# A minibinder against a putative lumazine-binding protein from Bacillota

The binder covered a surface of this putative lumazine-binding protein where a helix lay beside several strands. Hydrophobic side chains lined the patch, with aspartates and exposed backbone groups offering polar partners.

Target sequence: METRREKSIRDLLEQYFDAISNADVVKLKTIFHPNASMYGYLGDQVVVGTPEIFYADLNSKPSMIKQNIKCTCVVDSIQVISNTATASILVDNFYGVATVNDSFHLIKFDNEWKIVCKTFTTL

Starting binder, 87 residues in three helices: DLDPPILPNRRQARLYVDRRLREVAARLSGTLDRDALQLFRFIATLNAYGRERDLLDASPDGSVDREALAREIEVAAEEALAVVRAQ

Co-folded model of the target and the binder:
Amino acid sequence: METRREKSIRDLLEQYFDAISNADVVKLKTIFHPNASMYGYLGDQVVVGTPEIFYADLNSKPSMIKQNIKCTCVVDSIQVISNTATASILVDNFYGVATVNDSFHLIKFDNEWKIVCKTFTTL
Amino acid sequence: DLDPPILPNRRQARLYVDRRLREVAARLSGTLDRDALQLFRFIATLNAYGRERDLLDASPDGSVDREALAREIEVAAEEALAVVRAQ
Repeated sequence: METRREKSIRDLLEQYFDAISNADVVKLKTIFHPNASMYGYLGDQVVVGTPEIFYADLNSKPSMIKQNIKCTCVVDSIQVISNTATASILVDNFYGVATVNDSFHLIKFDNEWKIVCKTFTTL
Repeated sequence: DLDPPILPNRRQARLYVDRRLREVAARLSGTLDRDALQLFRFIATLNAYGRERDLLDASPDGSVDREALAREIEVAAEEALAVVRAQ
């Protein structure tokens, strides 16, 4: 049975997936903390930075929705401990080219959950 | 030459894409600062993977002409560089 706080995280992850599907950077900036970090692997290319890299990529081309790309998301895990959380999702067929595992650390800040770190890898 | 003219499958095409992108990024490391180079790598990889997919989808046996893929990778890299320079 999912707790109220776990449902809050699930709702955020659904908004995250909606935002990436529509390349909605304005919405993503409300989901990520302004000082968030982002680390990962896109193929064998390491990324050490912030979500600004992700925003620039999303802004550089039409959204998956506009391209009629059928992308899906499965929530693998959610753990909430007081005002912190971790979560992971599997994003399949991102831009038609990749399966991506995203792992998130979140905090509750000003009564809202924010992603403070994303790690990711293509599979 | 160590690179065959035909890459026989998706796995070999992807290995070629990844290697060529590392080579392009290495050439740009003297031109772009660290943040610009990371943005370049992120955008160029997704662009190149999309162009690779288009070639694979058009291939009845799943093989890819290496020179055609090399040209697509260069286009992907140039598009990525344009985005980086517009920042």

All structures and binding effects were computed rather than measured.

At the start, the binder's second helix made most of the contacts, lying across target Leu42, Ile53, Phe54, Asp57 and Phe94. Its first helix met target Asp44, and its third touched target Ser60. Each mutant was made from the parent sequence, meaning the best design up to that point. Residues belong to the binder unless marked as the target's.

## 1. Gln38Glu and Phe42Asn

In the second helix, Gln38 hydrogen-bonded to the backbone of target Val48, while Phe42 sat against target Leu42, Ile53, Phe54 and Asp57. The mutant was predicted to bind far less tightly than the parent sequence and was dropped. Glu38 touched target Ile53 but lacked the hydrogen bond, and Asn42 retained only target Leu42. Losing the ring probably left a hydrophobic patch poorly covered, although either swap could have contributed.

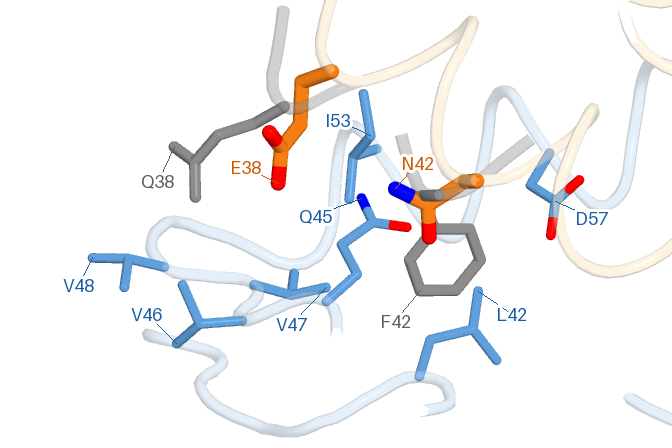
Phe42Asn and Gln38Glu near target Leu42, Val48, Ile53 and Asp57, with old side chains gray, new ones orange and target residues blue. Only one of the repeated predictions is pictured each time, with dashes for its possible hydrogen bonds; some don't hold up in repeat predictions, and the text doesn't count them.

## 2. Leu21Arg, Arg34Leu and Arg53Tyr

Leu21 and Arg34 only grazed target Gln45 and Val48, respectively, whereas Arg53 hydrogen-bonded to the backbone of target Gly96. Introducing these swaps sharply lowered predicted affinity, and none was kept. The mutant could not be placed reliably on the target, so no contacts were available to explain the loss.

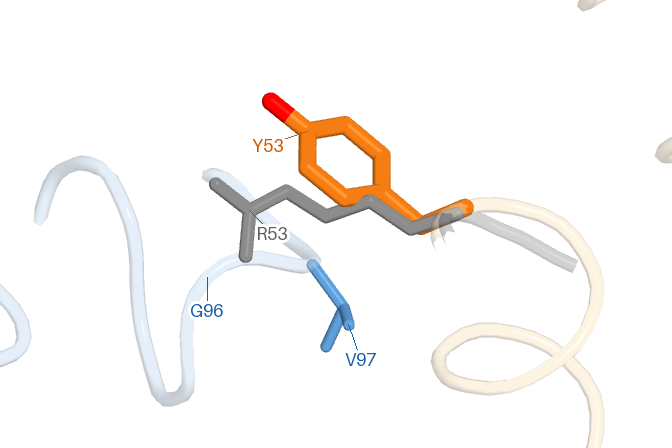
Arg53Tyr beside target Gly96 and Val97, with the mutant overlaid on the earlier design's pose.

## 3. Phe42His and Leu46Gln

Phe42 covered the patch around target Ile53, and Leu46, one helical turn along, rested on target Leu42 and Phe94. For this pair, modelled binding was far lower, and the parent sequence stayed. The binder adopted another pose, with His42 brushing target Val26 and Gln46 lacking a stable partner. Making both positions polar probably removed the hydrophobic surface that seated the helix.

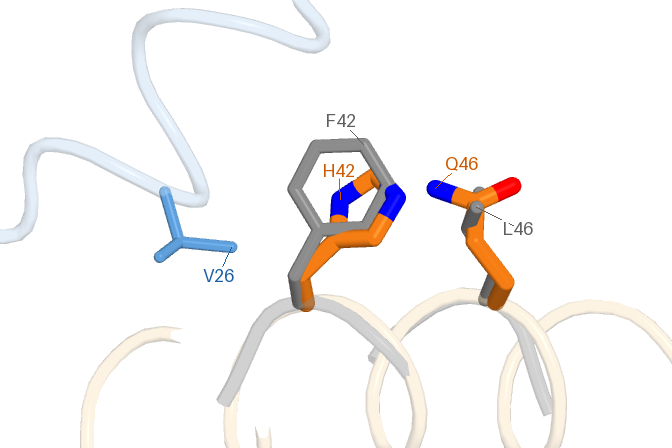
Phe42His and Leu46Gln with target Val26, the earlier binder overlaid on the mutant's pose.

## 4. Arg41Ile and Phe42Tyr

Arg41 hydrogen-bonded to the backbone of target Val46, next to where Phe42 met the target's helix. In the prediction, these swaps seemed to help binding, and both entered the parent sequence. Ile41 lay against target Gln45, while Tyr42 kept the old ring's partners and added target Met38 and Val47. Asp18 also gained a backbone hydrogen bond with target Gln45. Broader packing may have outweighed the lost arginine bond, but neither swap was tested alone.

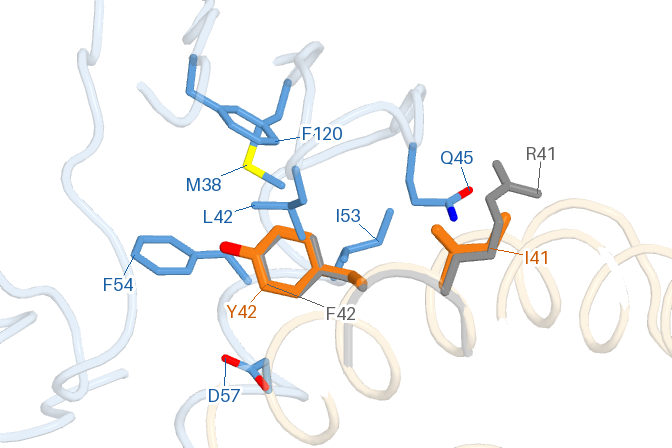
Phe42Tyr and Arg41Ile among target Met38, Leu42, Gln45, Ile53 and Phe54.

## 5. Thr45Leu

Thr45, in the middle of the second helix, touched target Leu42. Binding-wise, the mutant was predicted to be essentially unchanged, so threonine stayed. Leu45 additionally reached target Gln45, but Asp18 lost its bond to that residue and Tyr42 lost target Met38. The gains and losses may have cancelled.

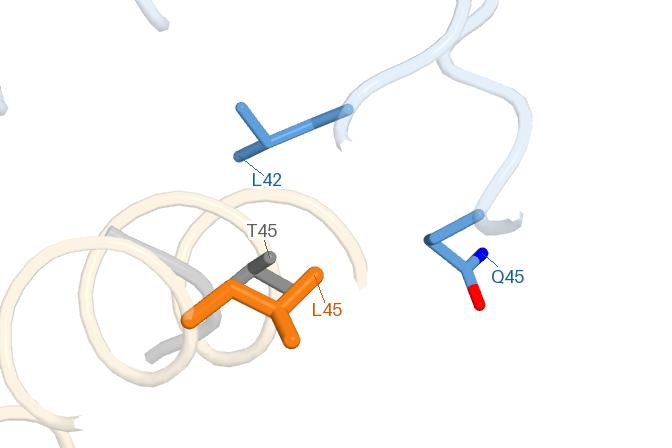
Thr45Leu beside target Leu42 and Gln45.

## 6. Leu46Trp

In the parent sequence, Leu46 now rested only on target Leu42. The modelled complex with the tryptophan mutant was tighter, and the swap was carried forward. Trp46 reached target Leu42, Asp57, Phe94, Val97, Ala98, Val100 and Thr122, suggesting that its broad indole ring filled a largely hydrophobic hollow. Among other shifts, Arg14 gained a hydrogen bond to the backbone of target Val97, while Arg53 lost its bond to target Gly96.

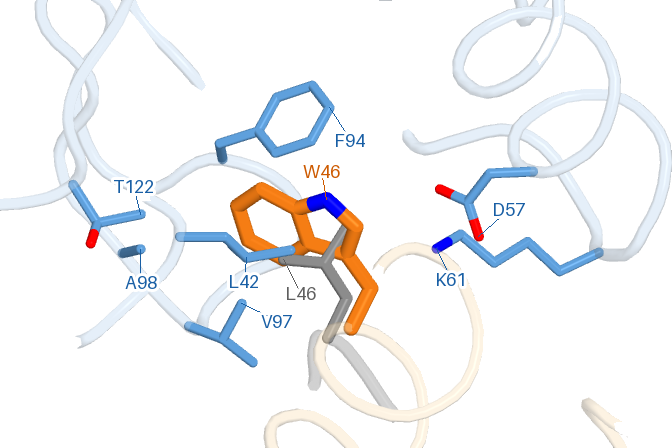
Leu46Trp among target Leu42, Asp57, Phe94, Val97, Ala98 and Thr122.

## 7. Gly50Phe

Gly50, a turn beyond Trp46, made only glancing contact with target Val97. Introducing phenylalanine lowered predicted affinity, and glycine was retained. Phe50 met target Lys61, Tyr95 and Val97, but Ile43 lost contact with target Ala56, as did Arg53 with target Gly96. The bulky ring may have disturbed the fit of the helix despite adding contacts of its own.

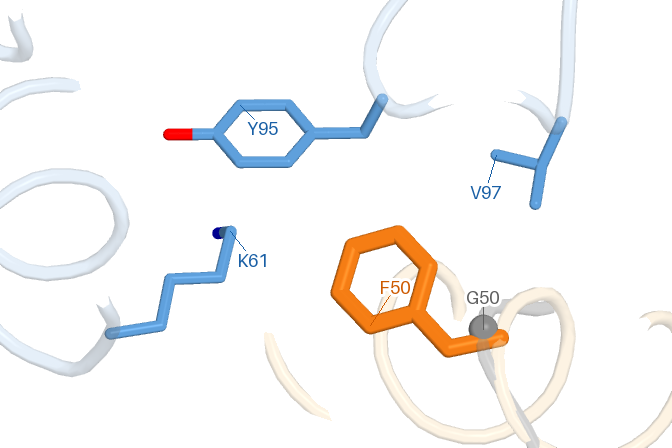
Gly50Phe near target Lys61, Tyr95 and Val97.

## 8. Asp18Gly, Leu39Ile and Ile43Val

Asp18 in the first helix held a negative charge close to target Asp44. In the second, Leu39 touched target Ile53, and Ile43 touched target Ala56 and Asp57. For this mutant, predicted binding was higher, and it became the parent sequence.

Gly18 scarcely met target Asp44, while Ile39 kept target Ile53 and Val43 kept target Asp57. Leu15 settled against target Asp44, Arg22 hydrogen-bonded to target Gln45, and Arg53 traded a backbone bond with target Tyr95 for one with target Gly96. Relief of charge repulsion was a plausible cause, though it could not be separated from the other swaps.

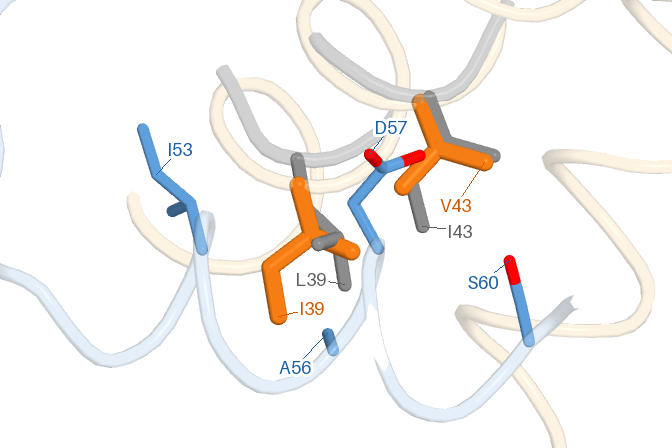
Ile43Val and Leu39Ile beside target Ile53, Ala56, Asp57 and Ser60.

## 9. Arg10His, Gln38Ser and Ile41Val

Arg10 skimmed target Val97, Gln38 bonded to the backbone of target Val48, and Ile41 leaned on target Gln45. The swaps seemed neutral for computed binding and were not adopted. His10 had no lasting contact, Ser38 lost the hydrogen bond, and Val41 still met target Gln45. This suggested that the bond from position 38 was dispensable here.

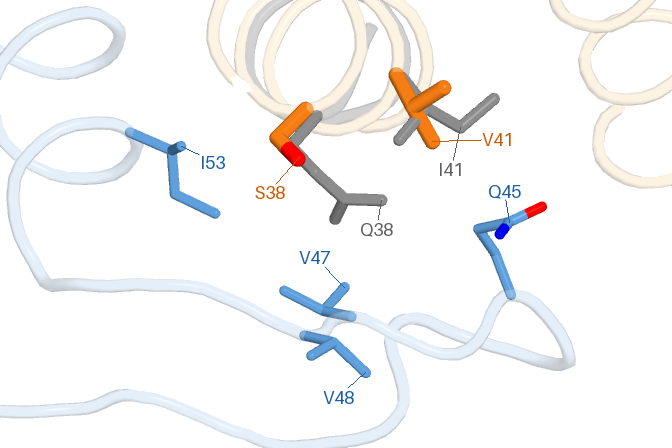
Gln38Ser and Ile41Val near target Gln45, Val47, Val48 and Ile53.

## 10. Val43Ala and Asn47Val

Val43 lay against target Asp57, and Asn47 lightly touched target Asp57 and Lys61. Predicted binding was impaired, so the parent sequence stood. Ala43 hardly reached target Asp57, and Val47 found no consistent partner. Thinner packing against the target's helix, or loss of a polar group near its charged residues, could have been responsible.

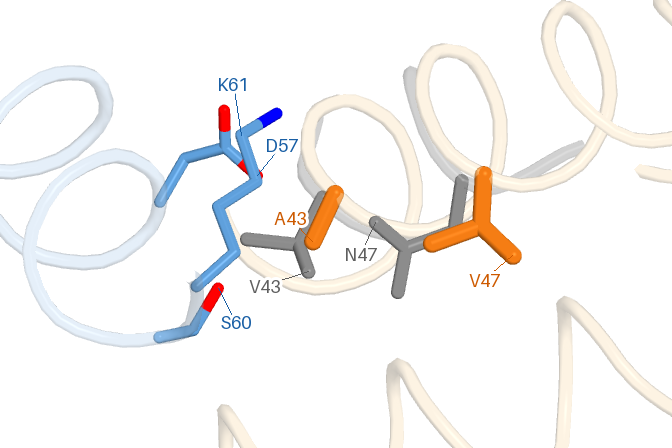
Val43Ala and Asn47Val with target Asp57, Ser60 and Lys61.

## 11. Arg10Ile and Arg22Ile

In the first helix, Arg10 was marginally in contact with target Val97, whereas Arg22 formed a salt bridge with target Asp44 and a hydrogen bond with target Gln45. The mutant was predicted to bind less tightly than the parent sequence and was set aside. Ile10 made no stable contact, and Ile22 touched target Gln45 without either polar interaction. Losing those interactions was the likelier cause, although position 22 was not changed alone.

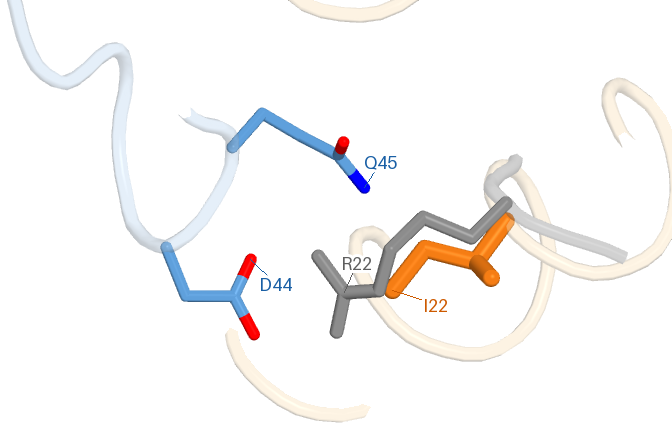
Arg22Ile beside target Asp44 and Gln45.

## 12. Tyr42Val, Val43Ser and Trp46Leu

Tyr42 and Trp46 together spanned the hydrophobic surface from target Met38 to target Val97, and Val43 touched target Asp57. Introducing the three swaps lowered modelled affinity, and they were discarded. Val42 lost target Met38, Leu42 and Phe54, Ser43 made only faint contacts, and Leu46 held only target Leu42. The smaller side chains probably left the centre of the interface underfilled.

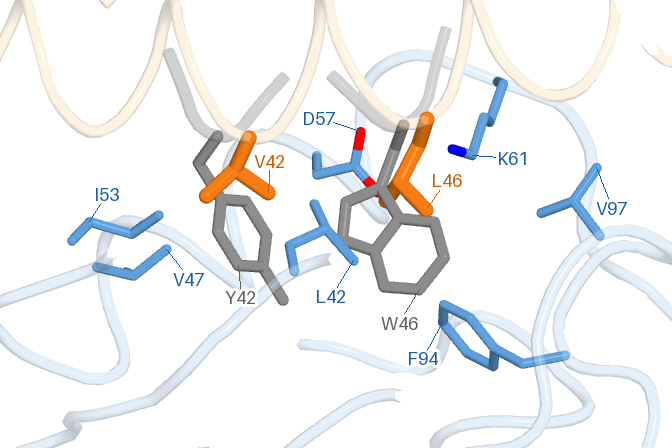
Tyr42Val and Trp46Leu among target Leu42, Val47, Ile53, Asp57, Phe94 and Val97.

## 13. Trp46Leu and Gly50Ala

Trp46 contacted target Leu42, Asp57, Phe94, Val97 and Ala98, while Gly50 grazed target Val97. For this pair, predicted binding was about steady, and the parent sequence was kept. Leu46 again touched only target Leu42, and Ala50 just reached target Val97. Given tryptophan's advantage in mutant 6, the contacts did not explain this tolerance; alanine or the swaps adopted since may have compensated. The result also pointed toward positions 42 and 43 as contributors to the loss in mutant 12.

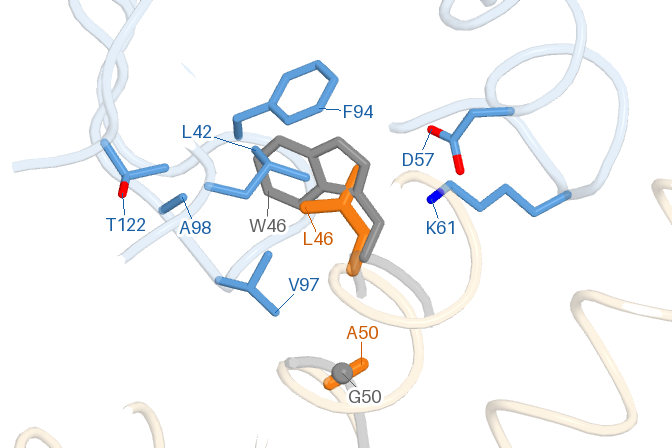
Trp46Leu and Gly50Ala near target Leu42, Asp57, Phe94, Val97 and Ala98.

## 14. Arg22Glu, Tyr42Phe and Tyr49Ile

Arg22 paired with target Asp44, and Tyr42 covered the patch around target Ile53. Tyr49 touched target Val97 and hydrogen-bonded to the backbone of target Leu42 and Gly43. This combination seemed to hurt predicted binding greatly and was not kept. Phe42 preserved the ring's packing partners, but Glu22 lost the salt bridge and Ile49 lost the backbone bonds. Those losses, plus a new negative charge near target Asp44, offered the likeliest explanation.

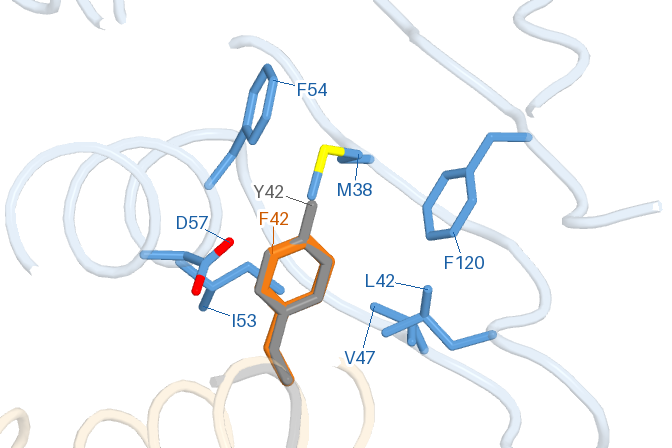
Tyr42Phe among target Met38, Leu42, Val47, Ile53, Phe54 and Asp57.

## 15. Gln38Asn

Gln38 both rested on target Val48 and bonded to its backbone. In terms of computed binding, the mutant was about unchanged, and glutamine remained. The shorter Asn38 kept the hydrogen bond without the packing, which therefore appeared to matter little.

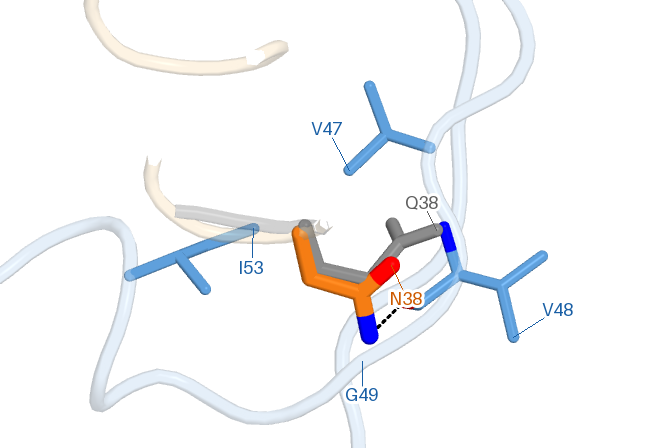
Gln38Asn near target Val47, Val48, Gly49 and Ile53.

## 16. Trp46Tyr

Trp46 occupied the hollow bordered by target Leu42, Asp57, Phe94, Val97 and Ala98. The mutant complex was predicted to be about as tight as that of the parent sequence, which stayed in place. Tyr46 retained target Leu42, Phe94 and Val97, so a smaller aromatic ring apparently covered enough of the same surface.

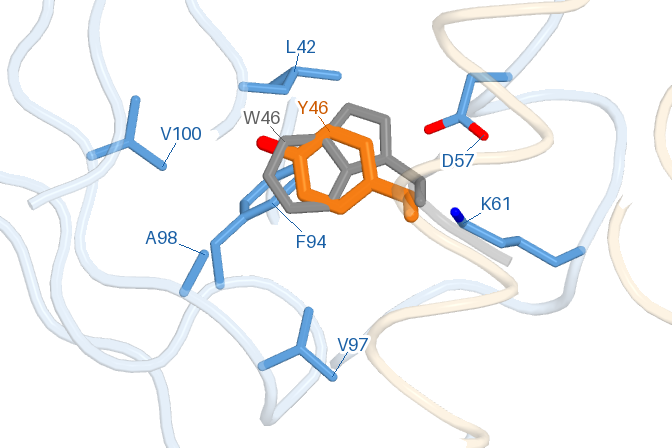
Trp46Tyr among target Leu42, Asp57, Phe94, Val97 and Ala98.

## 17. Ile41Met, Arg53Phe and Gln87Phe

Ile41 touched target Gln45, Arg53 bonded to the backbone of target Gly96 while contacting target Val97, and the terminal Gln87 brushed target Ala56. Introducing these swaps reduced expected affinity, and none was retained. Met41, Phe53 and Phe87 lay against target Gln45, Val97 and Ala56, respectively, but the phenyl ring at position 53 could not donate a hydrogen bond. That may have mattered, as may the contacts lost between Tyr42 and target Val47 and between Val83 and target Ala56.

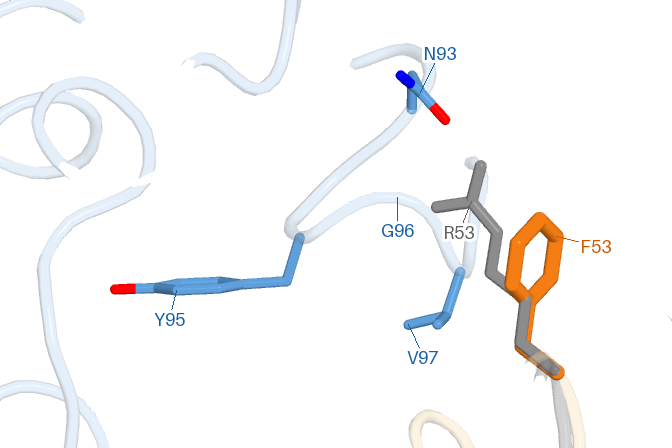
Arg53Phe beside target Asn93, Tyr95, Gly96 and Val97.

## 18. Thr31Val

Thr31, at the end of the first helix, had no persistent contact with the target. The swap seemed binding-neutral in the prediction and was not taken up. Val31 likewise stayed off the interface, which probably explained the lack of effect.

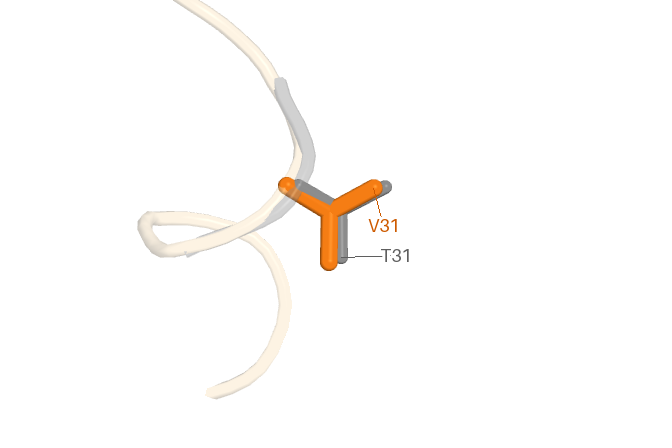
Thr31Val, with no target residue near enough to be drawn.

## The best design and what the predictions favored

Mutant 8 was the best overall, with far better predicted binding than the starting binder and a confidently modelled interface. It carried Asp18Gly, Leu39Ile, Arg41Ile, Phe42Tyr, Ile43Val and Leu46Trp.

Final sequence: DLDPPILPNRRQARLYVGRRLREVAARLSGTLDRDALQIFIYVATWNAYGRERDLLDASPDGSVDREALAREIEVAAEEALAVVRAQ

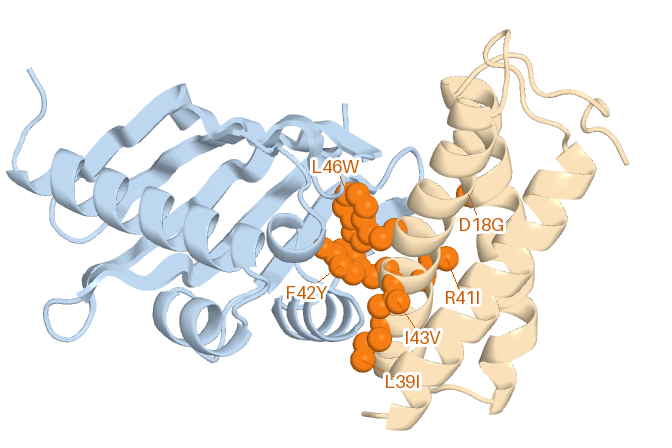
The final complex, with the target pale blue, the binder pale orange and side chains that differ from the start shown as orange spheres.

The predictions favored a hydrophobic centre on the binder's second helix. Position 42 was best served by an aromatic ring, tyrosine in the best design, over target Leu42, Ile53 and Phe54. Position 46 suited a large hydrophobic residue facing target Phe94 and Val97: tryptophan or tyrosine, with leucine matching them in a later background alongside Ala50. Branched aliphatic residues at positions 39, 41 and 43 flanked this centre, while positions 38 and 45 allowed some variation.

Around it, the predictions favored Arg22 and no acidic residue at position 18 opposite target Asp44, along with the hydrogen-bond donors Tyr49 and Arg53 facing exposed target backbone. These preferences were inferred from combined swaps. The changes to avoid were small or polar replacements for the central hydrophobic residues, a bulky ring at position 50, negative charge near target Asp44, and purely hydrophobic side chains at positions 22, 49 and 53.